Biochemist: The target is a PAAR domain-containing protein from Pseudomonadota, possibly a single domain of it: MIAKSEAYQSDACLERKNMIVPVVCIGDRTSHGGEVIEGFPHADVNGRIPAGVGHQVSCPKCGGTYPIVGPGPGPTLNNIEIAADGMSTACGAKLIAKETDVKLG

The starting nanobody, numbered sequentially along its chain, is: EVQLVESGGGLVQPGGSLRLSCAASGFTFSTYNMAWFRQAPGKEREFVAESFYEGIKFYGASVVGRFTMSRDDSKNTVYLQMNSLRAEDTAVYYCAASNSRESGGDYDYWGQGTLVTVSS

Computed backbone of the complex, before any changes:
């Protein structure tokens, strides 16, 4: 049965409530010694710019820049999944979030 | 009954500032993304700002750097601090709420709006 009231919304909210998502931002490093260099324009996470799938990451080990690849944690900005700690780039590097949780605005 | 009630609109000179408030009731405020939209006469509604999850804020290109959104979950209230106002910021400003995992998606609740007029 689909609840039509606040109770149904409460069930859906369990997927989002109290989750700490370690968001990856411009300047965050990778396991290859690289750095996230692109992110969502006009977005802010505690003064930093969050990144998403497809945004570019420099890689000194592999040479050049490589996009962040999915799958992501699910949440999106402008239909692009937000990047989180432990996700990969196309060259196989792992993203290392400097922020360990999402902060209140 | 769900309500979103905007306040703080008014007449202001170019270069001035205003702070809008949106008081929310009738739903679990802390689990919702809160957003501001605006609509000028004869134009389509325009995205202004969203507080997405607990700590992600996202702004429209026309207001970034000038407007700052904040929220106070203890008061079930969101704010829009509008600085360096311009004539093109004249509009009715609406508060909206969504339980979506996607920014810019469908919004479940809308306020009635508060008019901001920027004129010398």
């Amino acid at each position: 049965m689909i609840a039509k009231s606040e109770a149904y919304q409460s069930d859906a909210c369990l997927e989002r409530k109290n989750m700490i998502v370690p968001v990856v931002c411009i300047g965050d490093r990778t396991s290859h010694g690289g750095e996230v260099i692109e992110g969502f324009p006009h977005a802010d996470v505690n003064g930093r710019i969050p990144a998403g799938v497809g945004h570019q990451v420099s890689c000194p080990k592999c040479g050049g820049t490589y996009p962040i690849v999915g799958p992501g944690p699910g949440p999106t900005l402008n239909n692009i999944e937000i990047a989180a700690d432990g996700m990969s780039t196309a060259c196989g590097a792992k993203l290392i979030a400097k922020e360990t949780d999402v902060k209140l605005g | 009954e769900v309500q979103l009630v905007e306040s703080g609109g008014g007449l202001v000179q170019p270069g001035g500032s205003l702070r809008l408030s949106c008081a929310a009731s009738g739903f679990t405020f802390s689990t919702y993304n809160m957003a501001w939209f605006r609509q000028a006469p004869g134009k389509e509604r325009e995205f202004v700002a969203e507080s997405f999850y607990e700590g992600i804020k996202f702004y429209g290109a026309s207001v970034v750097g000038r407007f700052t959104m904040s929220r106070d979950d203890s008061k079930n209230t969101v704010y829009l601090q509008m600085n360096s106002l311009r004539a093109e910021d004249t509009a009715v400003y609406y508060c909206a709420a969504s339980n979506s995992r996607e920014s810019g998606g469908d919004y479940d609740y809308w306020g009635q709006g508060t008019l901001v007029t920027v004129s010398s």

Structural biologist: All the structures and binding outcomes here are computed predictions rather than measurements.

Biochemist: What does I56->F, in the binder's CDR2, do?

Structural biologist: It is predicted to impair binding severely. I56 rests against the target's V45, and with phenylalanine no reliable complex emerges. Both are hydrophobic, so the rigid ring may simply be the wrong shape. The starting design remains our reference, the best candidate so far.

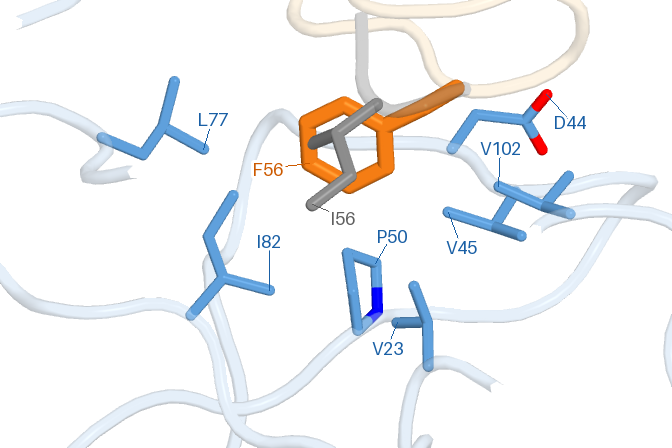
I56->F near the target's V45, P50 and I82, with the old side chain gray, the new one orange and target residues blue. Throughout, dashed lines are the polar contacts of just the one model drawn; the text counts only contacts that most of the models share.

Biochemist: And K57->A, next door?

Structural biologist: That too is predicted to impair binding greatly. K57 forms a backbone-to-backbone hydrogen bond with the target's D44. Alanine could make the same bond, yet its placement is uncertain, so perhaps a longer side chain helps hold this stretch in shape.

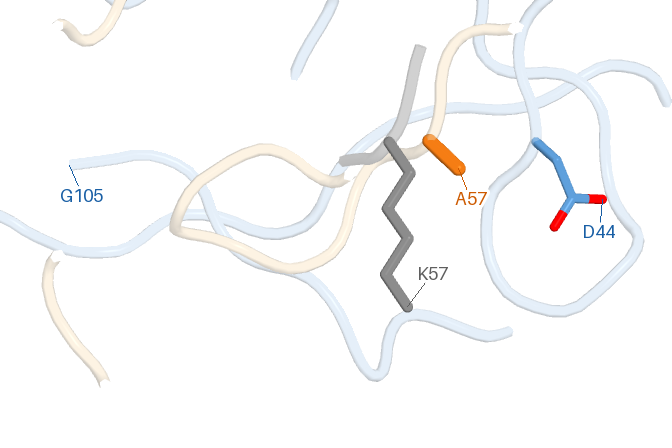
K57->A with the target's D44 and G105.

Biochemist: What about E102->D in CDR3?

Structural biologist: This replacement is predicted to improve binding. Glutamate only grazes the target's T76 and N79, whereas aspartate lies against T76 and hydrogen-bonds to it, including to its backbone. Being one carbon shorter probably puts the same charge at a better distance. The binder also shifts, bringing its F58 against the target's L77. This becomes the reference.

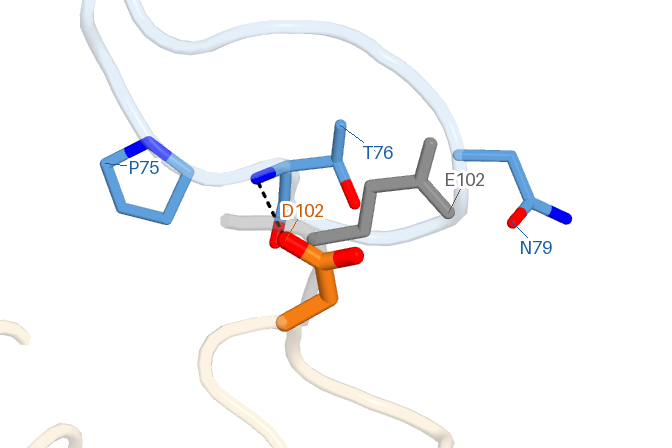
E102->D beside the target's P75, T76 and N79.

Biochemist: How does K57->A fare with D102 in place?

Structural biologist: Again it is predicted to impair binding sharply. The reference has the backbone bond to the target's D44, but the alanine candidate finds no dependable position. The gain in CDR3 does not compensate.

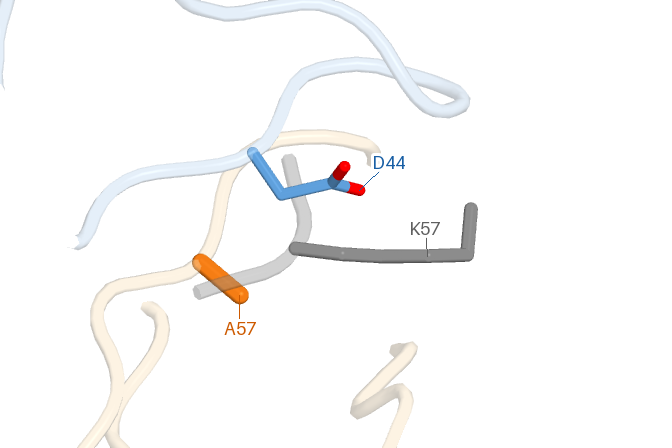
K57->A beside the target's D44.

Biochemist: What happens with F58->I in CDR2?

Structural biologist: It is predicted to impair binding. The binder's ring spans the target's H42, A43, L77 and N78, while isoleucine reaches only L77. A compact side chain apparently cannot bridge the two target loops.

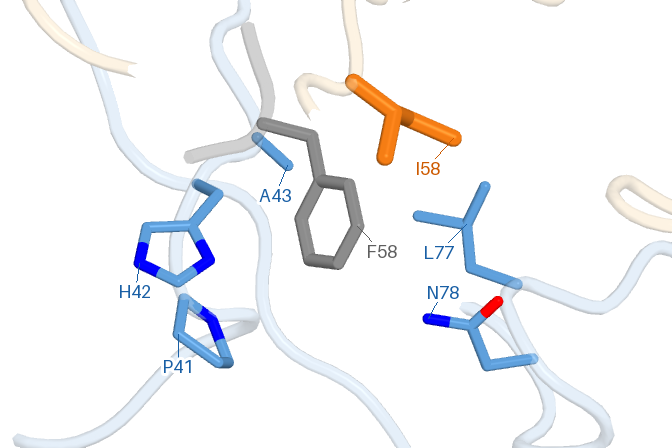
F58->I among the target's H42, A43, L77 and N78.

Biochemist: And F58->L?

Structural biologist: Leucine is predicted to impair binding even more, and by a wide margin against the reference. It keeps the target's H42, A43 and L77 and loses only N78, so contacts don't explain why it trails isoleucine. Both results suggest a preference for the flat ring, and F58 stays.

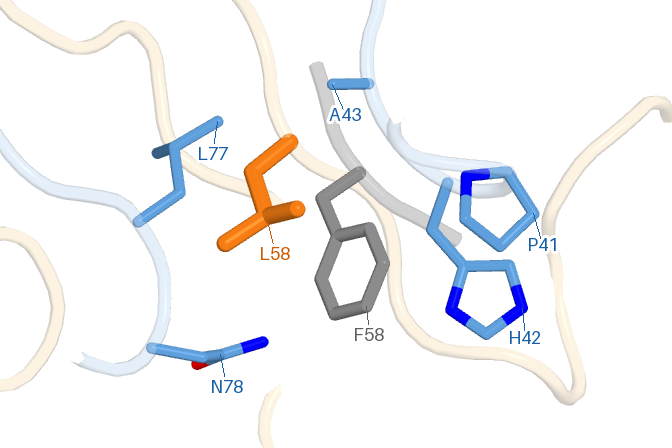
F58->L among the target's H42, A43, L77 and N78.

Biochemist: What does Y53->T do in the same loop?

Structural biologist: It is predicted to impair binding heavily. In the reference, Y53 merely brushes the target's M19 and G105, yet threonine leaves no trustworthy bound arrangement. Such faint contacts cannot account for that; the ring may help shape CDR2.

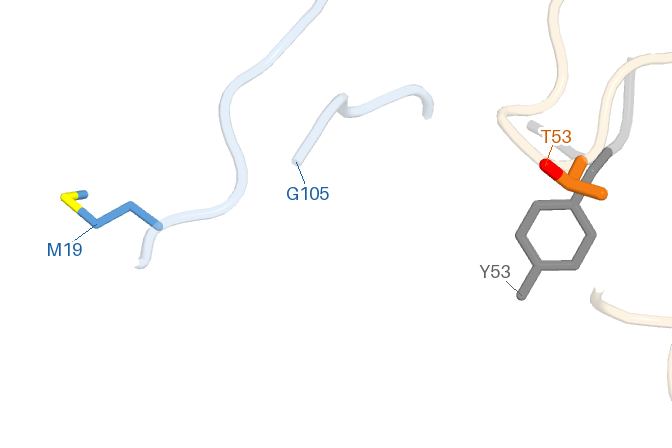
Y53->T with the target's M19 and G105.

Biochemist: How about Y59->Q, at the end of CDR2?

Structural biologist: This candidate is predicted to impair binding drastically. Y59 bonds backbone to backbone with the target's H42, and with glutamine the docking is unresolved. The aromatic side chain might support the strand that presents this bond.

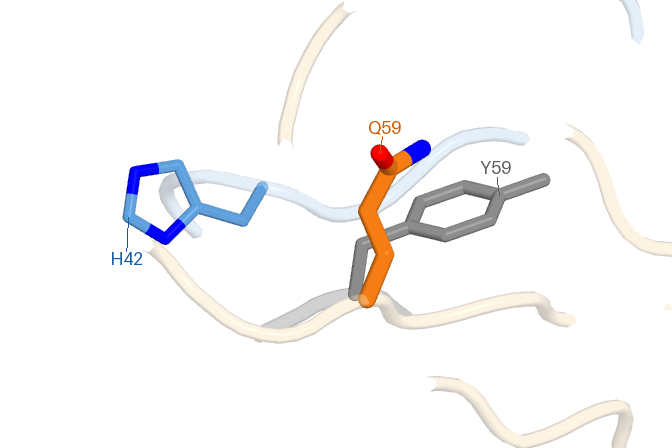
Y59->Q near the target's H42, with the candidate overlaid on the earlier design's pose.

Biochemist: And G55->T, in the CDR2 turn?

Structural biologist: That is predicted to impair binding. Glycine lightly touches the target's D44 and V45. Threonine adds glancing contacts with its N46 and K103, and the binder's N99 gains a backbone hydrogen bond to the target's R16. Those additions don't explain a loss, but a branched residue could strain a turn suited to glycine.

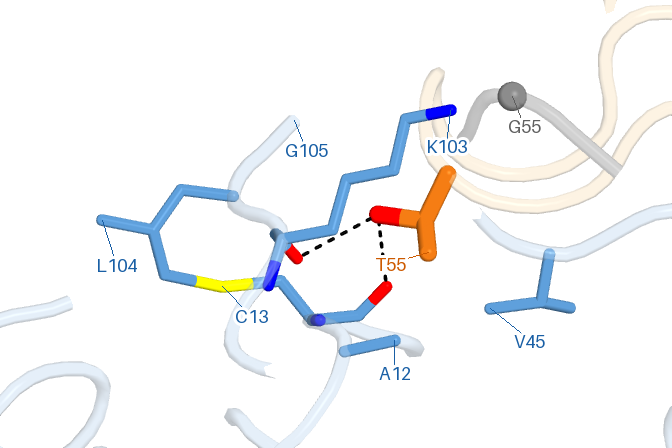
G55->T near the target's V45, K103, L104 and G105.

Biochemist: What comes of F52->I in CDR2?

Structural biologist: It is predicted to leave binding about the same. F52 lies against the target's L77 and I82; isoleucine keeps only L77, and the binder moves. Its Y53 picks up I82 and a hydrogen bond to the T76 backbone, and its E54 meets the target's K103. Meanwhile the binder's F58 loses N78, V64 loses H42, and D102 loses its bond to the T76 backbone. The trades seem to cancel, and the reference keeps F52.

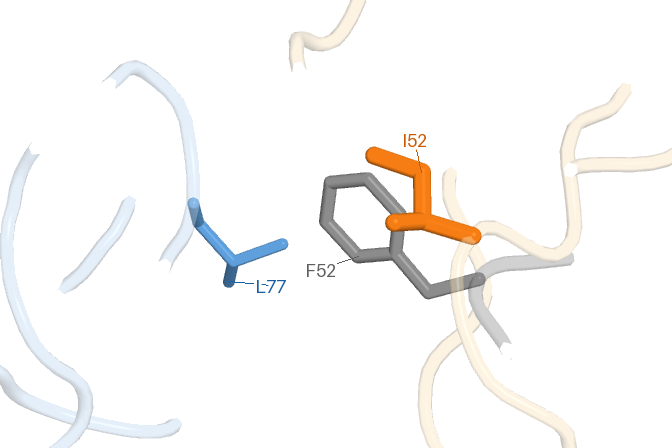
F52->I beside the target's L77, with the old binder overlaid on the new pose.

Biochemist: Back in CDR3, what about D102->Y?

Structural biologist: Tyrosine is predicted to impair binding markedly. Aspartate's close hydrogen bonding to the target's T76 gives way to an uncertain complex. Together with the glutamate result, this suggests the site suits a short polar side chain.

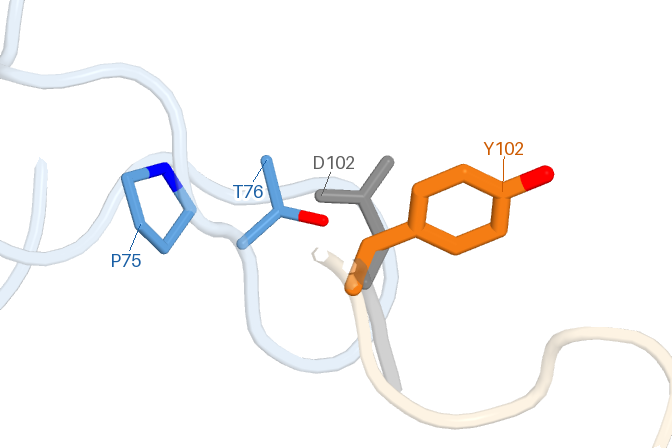
D102->Y beside the target's P75 and T76.

Biochemist: And its neighbor, S103->W?

Structural biologist: This is predicted to impair binding severely. Serine sits against the target's L77, pairs its backbone with that of T76 and hydrogen-bonds to the N78 backbone. Tryptophan yields no convincing fit, probably because so close an approach leaves little room.

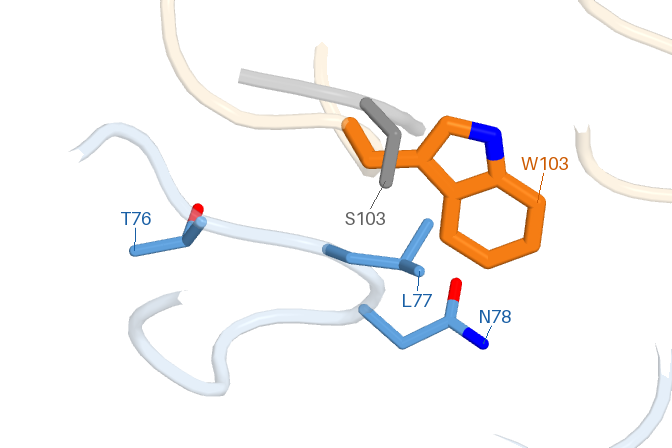
S103->W near the target's T76, L77 and N78, with the candidate overlaid on the earlier design's pose.

Biochemist: What does Y59->R do?

Structural biologist: Like glutamine, arginine is predicted to impair binding greatly. The model no longer places the binder reliably, so the backbone bond to the target's H42 cannot be counted on. Neither flexible polar side chain seems to supply the ring's support.

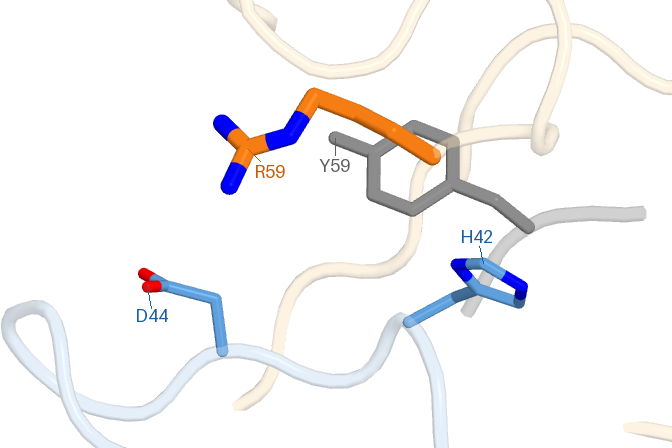
Y59->R near the target's H42 and D44.

Biochemist: How does E54->Q, in CDR2, turn out?

Structural biologist: It is predicted to improve binding. Glutamate has no consistent partner, while glutamine skims the target's V102 and K103, and the binder's I56 gains contact with the target's I82. A neutral amide may be easier to bring near the surface than an unpaired charge. Q54 joins D102 in the reference.

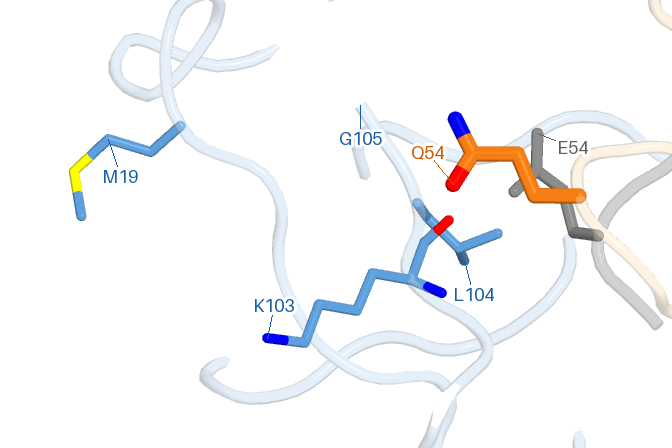
E54->Q near the target's M19, K103, L104 and G105.

Biochemist: And K57->I?

Structural biologist: Isoleucine is predicted to improve binding. The backbone bond to the target's D44 persists, but the binder repositions. Its Y53 leaves the target's L104 for V23, P73 and I82, while its S103 gives up the bond to the N78 backbone. Isoleucine branches close to the backbone and favors extended strands, so it may steady CDR2 and let the tyrosine settle on that hydrophobic patch. I57 is carried into the reference.

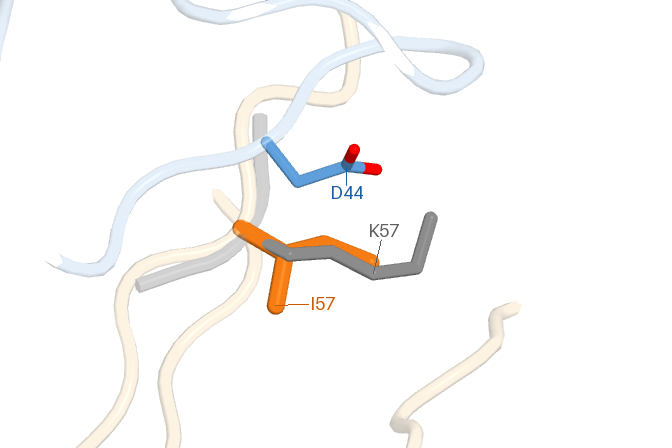
K57->I beside the target's D44.

Biochemist: What about I57->T from there?

Structural biologist: Threonine is predicted to impair binding, although the D44 bond survives. The binder's Y53 loses the target's P73 and I82, and its Q54 loses V23. New hydrogen bonds from the binder's R101 to the P73 and G74 backbone, and from S103 to the T76 backbone, apparently don't compensate. Threonine branches like isoleucine, so branching alone seems insufficient.

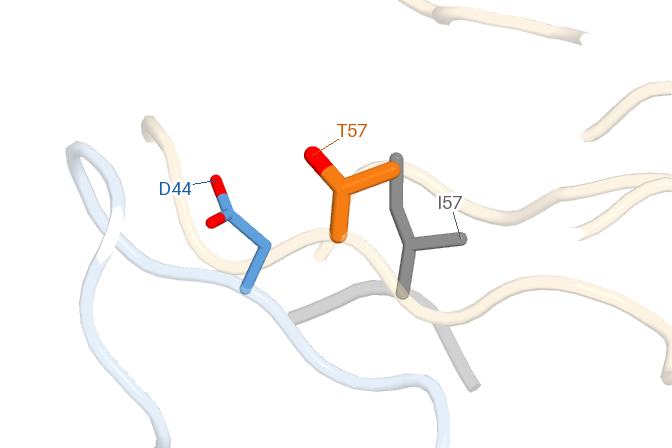
I57->T beside the target's D44.

Biochemist: What happens with Y53->R?

Structural biologist: It is predicted to impair binding. Tyrosine now covers the target's V23, P73, P75 and I82, whereas arginine makes no lasting contact, plausibly because this nonpolar patch offers its charge nothing. The binder's Q54 also loses V23 and a hydrogen bond to the V21 backbone, and I56 loses P50. Fresh contacts from the binder's F52, I56 and R101 are not enough to offset that.

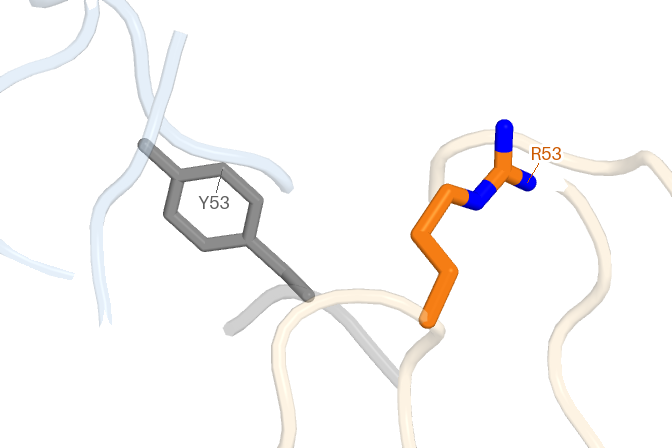
Y53->R with the old binder overlaid on the new pose, and no target residue close enough to be drawn.

Biochemist: And I57->L?

Structural biologist: Leucine is predicted to impair binding. It keeps the backbone bond to the target's D44, but the binder's Y53 comes away from V23, P73 and I82. Considering lysine, alanine and threonine too, I infer that this position benefits from both nonpolar bulk and branching near the backbone.

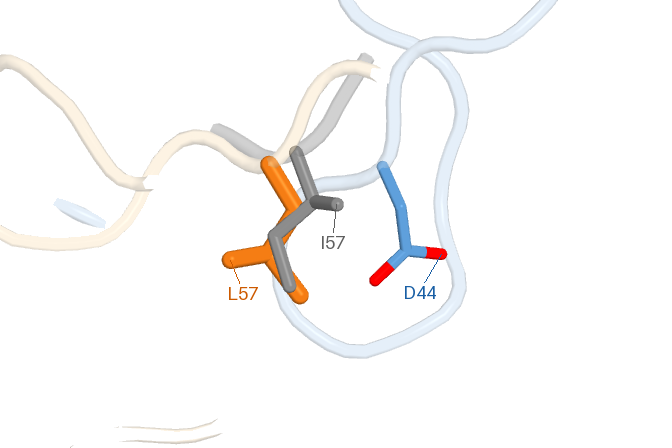
I57->L beside the target's D44.

Biochemist: What does S103->K do in CDR3?

Structural biologist: It is predicted to impair binding sharply. Serine pairs with the target's T76 backbone and nestles against L77, while lysine leaves the bound position in doubt. As with tryptophan, a large side chain probably crowds this spot.

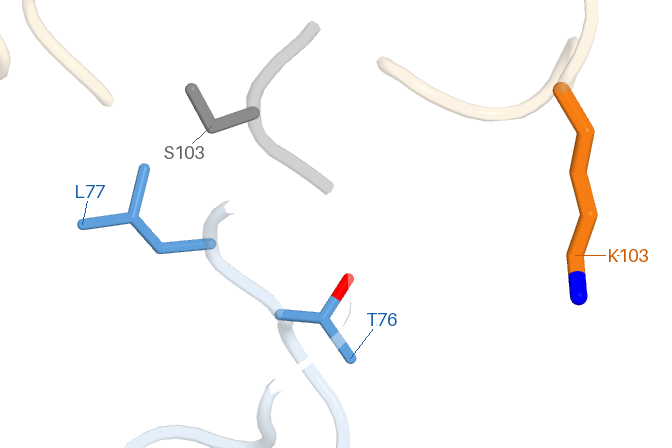
S103->K near the target's T76 and L77, with the candidate overlaid on the earlier design's pose.

Biochemist: Where does that leave the reference?

Structural biologist: The best candidate overall carries E54->Q, K57->I and E102->D. Together they are predicted to improve binding greatly over the start, with a confidently modelled interface. Its sequence is: EVQLVESGGGLVQPGGSLRLSCAASGFTFSTYNMAWFRQAPGKEREFVAESFYQGIIFYGASVVGRFTMSRDDSKNTVYLQMNSLRAEDTAVYYCAASNSRDSGGDYDYWGQGTLVTVSS

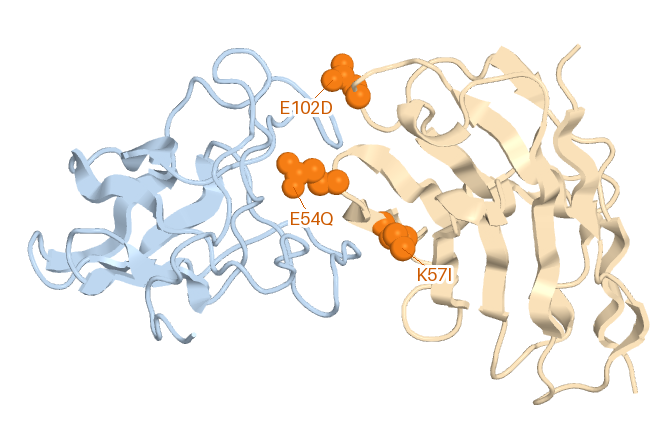
The whole final complex, with the target pale blue, the binder pale orange and the side chains that differ from the start as orange spheres.

Biochemist: So what does this target want from a binder?

Structural biologist: The predictions favor backbone pairing with two target loops, with hydrophobic packing between them. On one side, the binder's I57 and Y59 pair with the target's D44 and H42, and framework V64 also touches H42. Their side chains matter even though the bonds use the backbone: isoleucine does best of those tried at 57, and tyrosine at 59. On the other side, the binder's short D102 and small S103 hydrogen-bond to the target's T76, with R101 against G74.

In between, the predictions favor aromatic rings at binder position 53, over the target's V23, P73, P75 and I82, and at 58, across H42, A43 and L77. The binder's I56 fits against V45, P50 and I82, while position 52, beside L77, accepts phenylalanine or isoleucine. Neutral Q54 reaches the target's I20, V23 and the V21 backbone, and glycine is preferred over threonine at 55.

They argue against large side chains at binder positions 102 and 103, a ring at 56, alanine at 57, a negative charge at 54, and giving up the rings at 53, 58 or 59.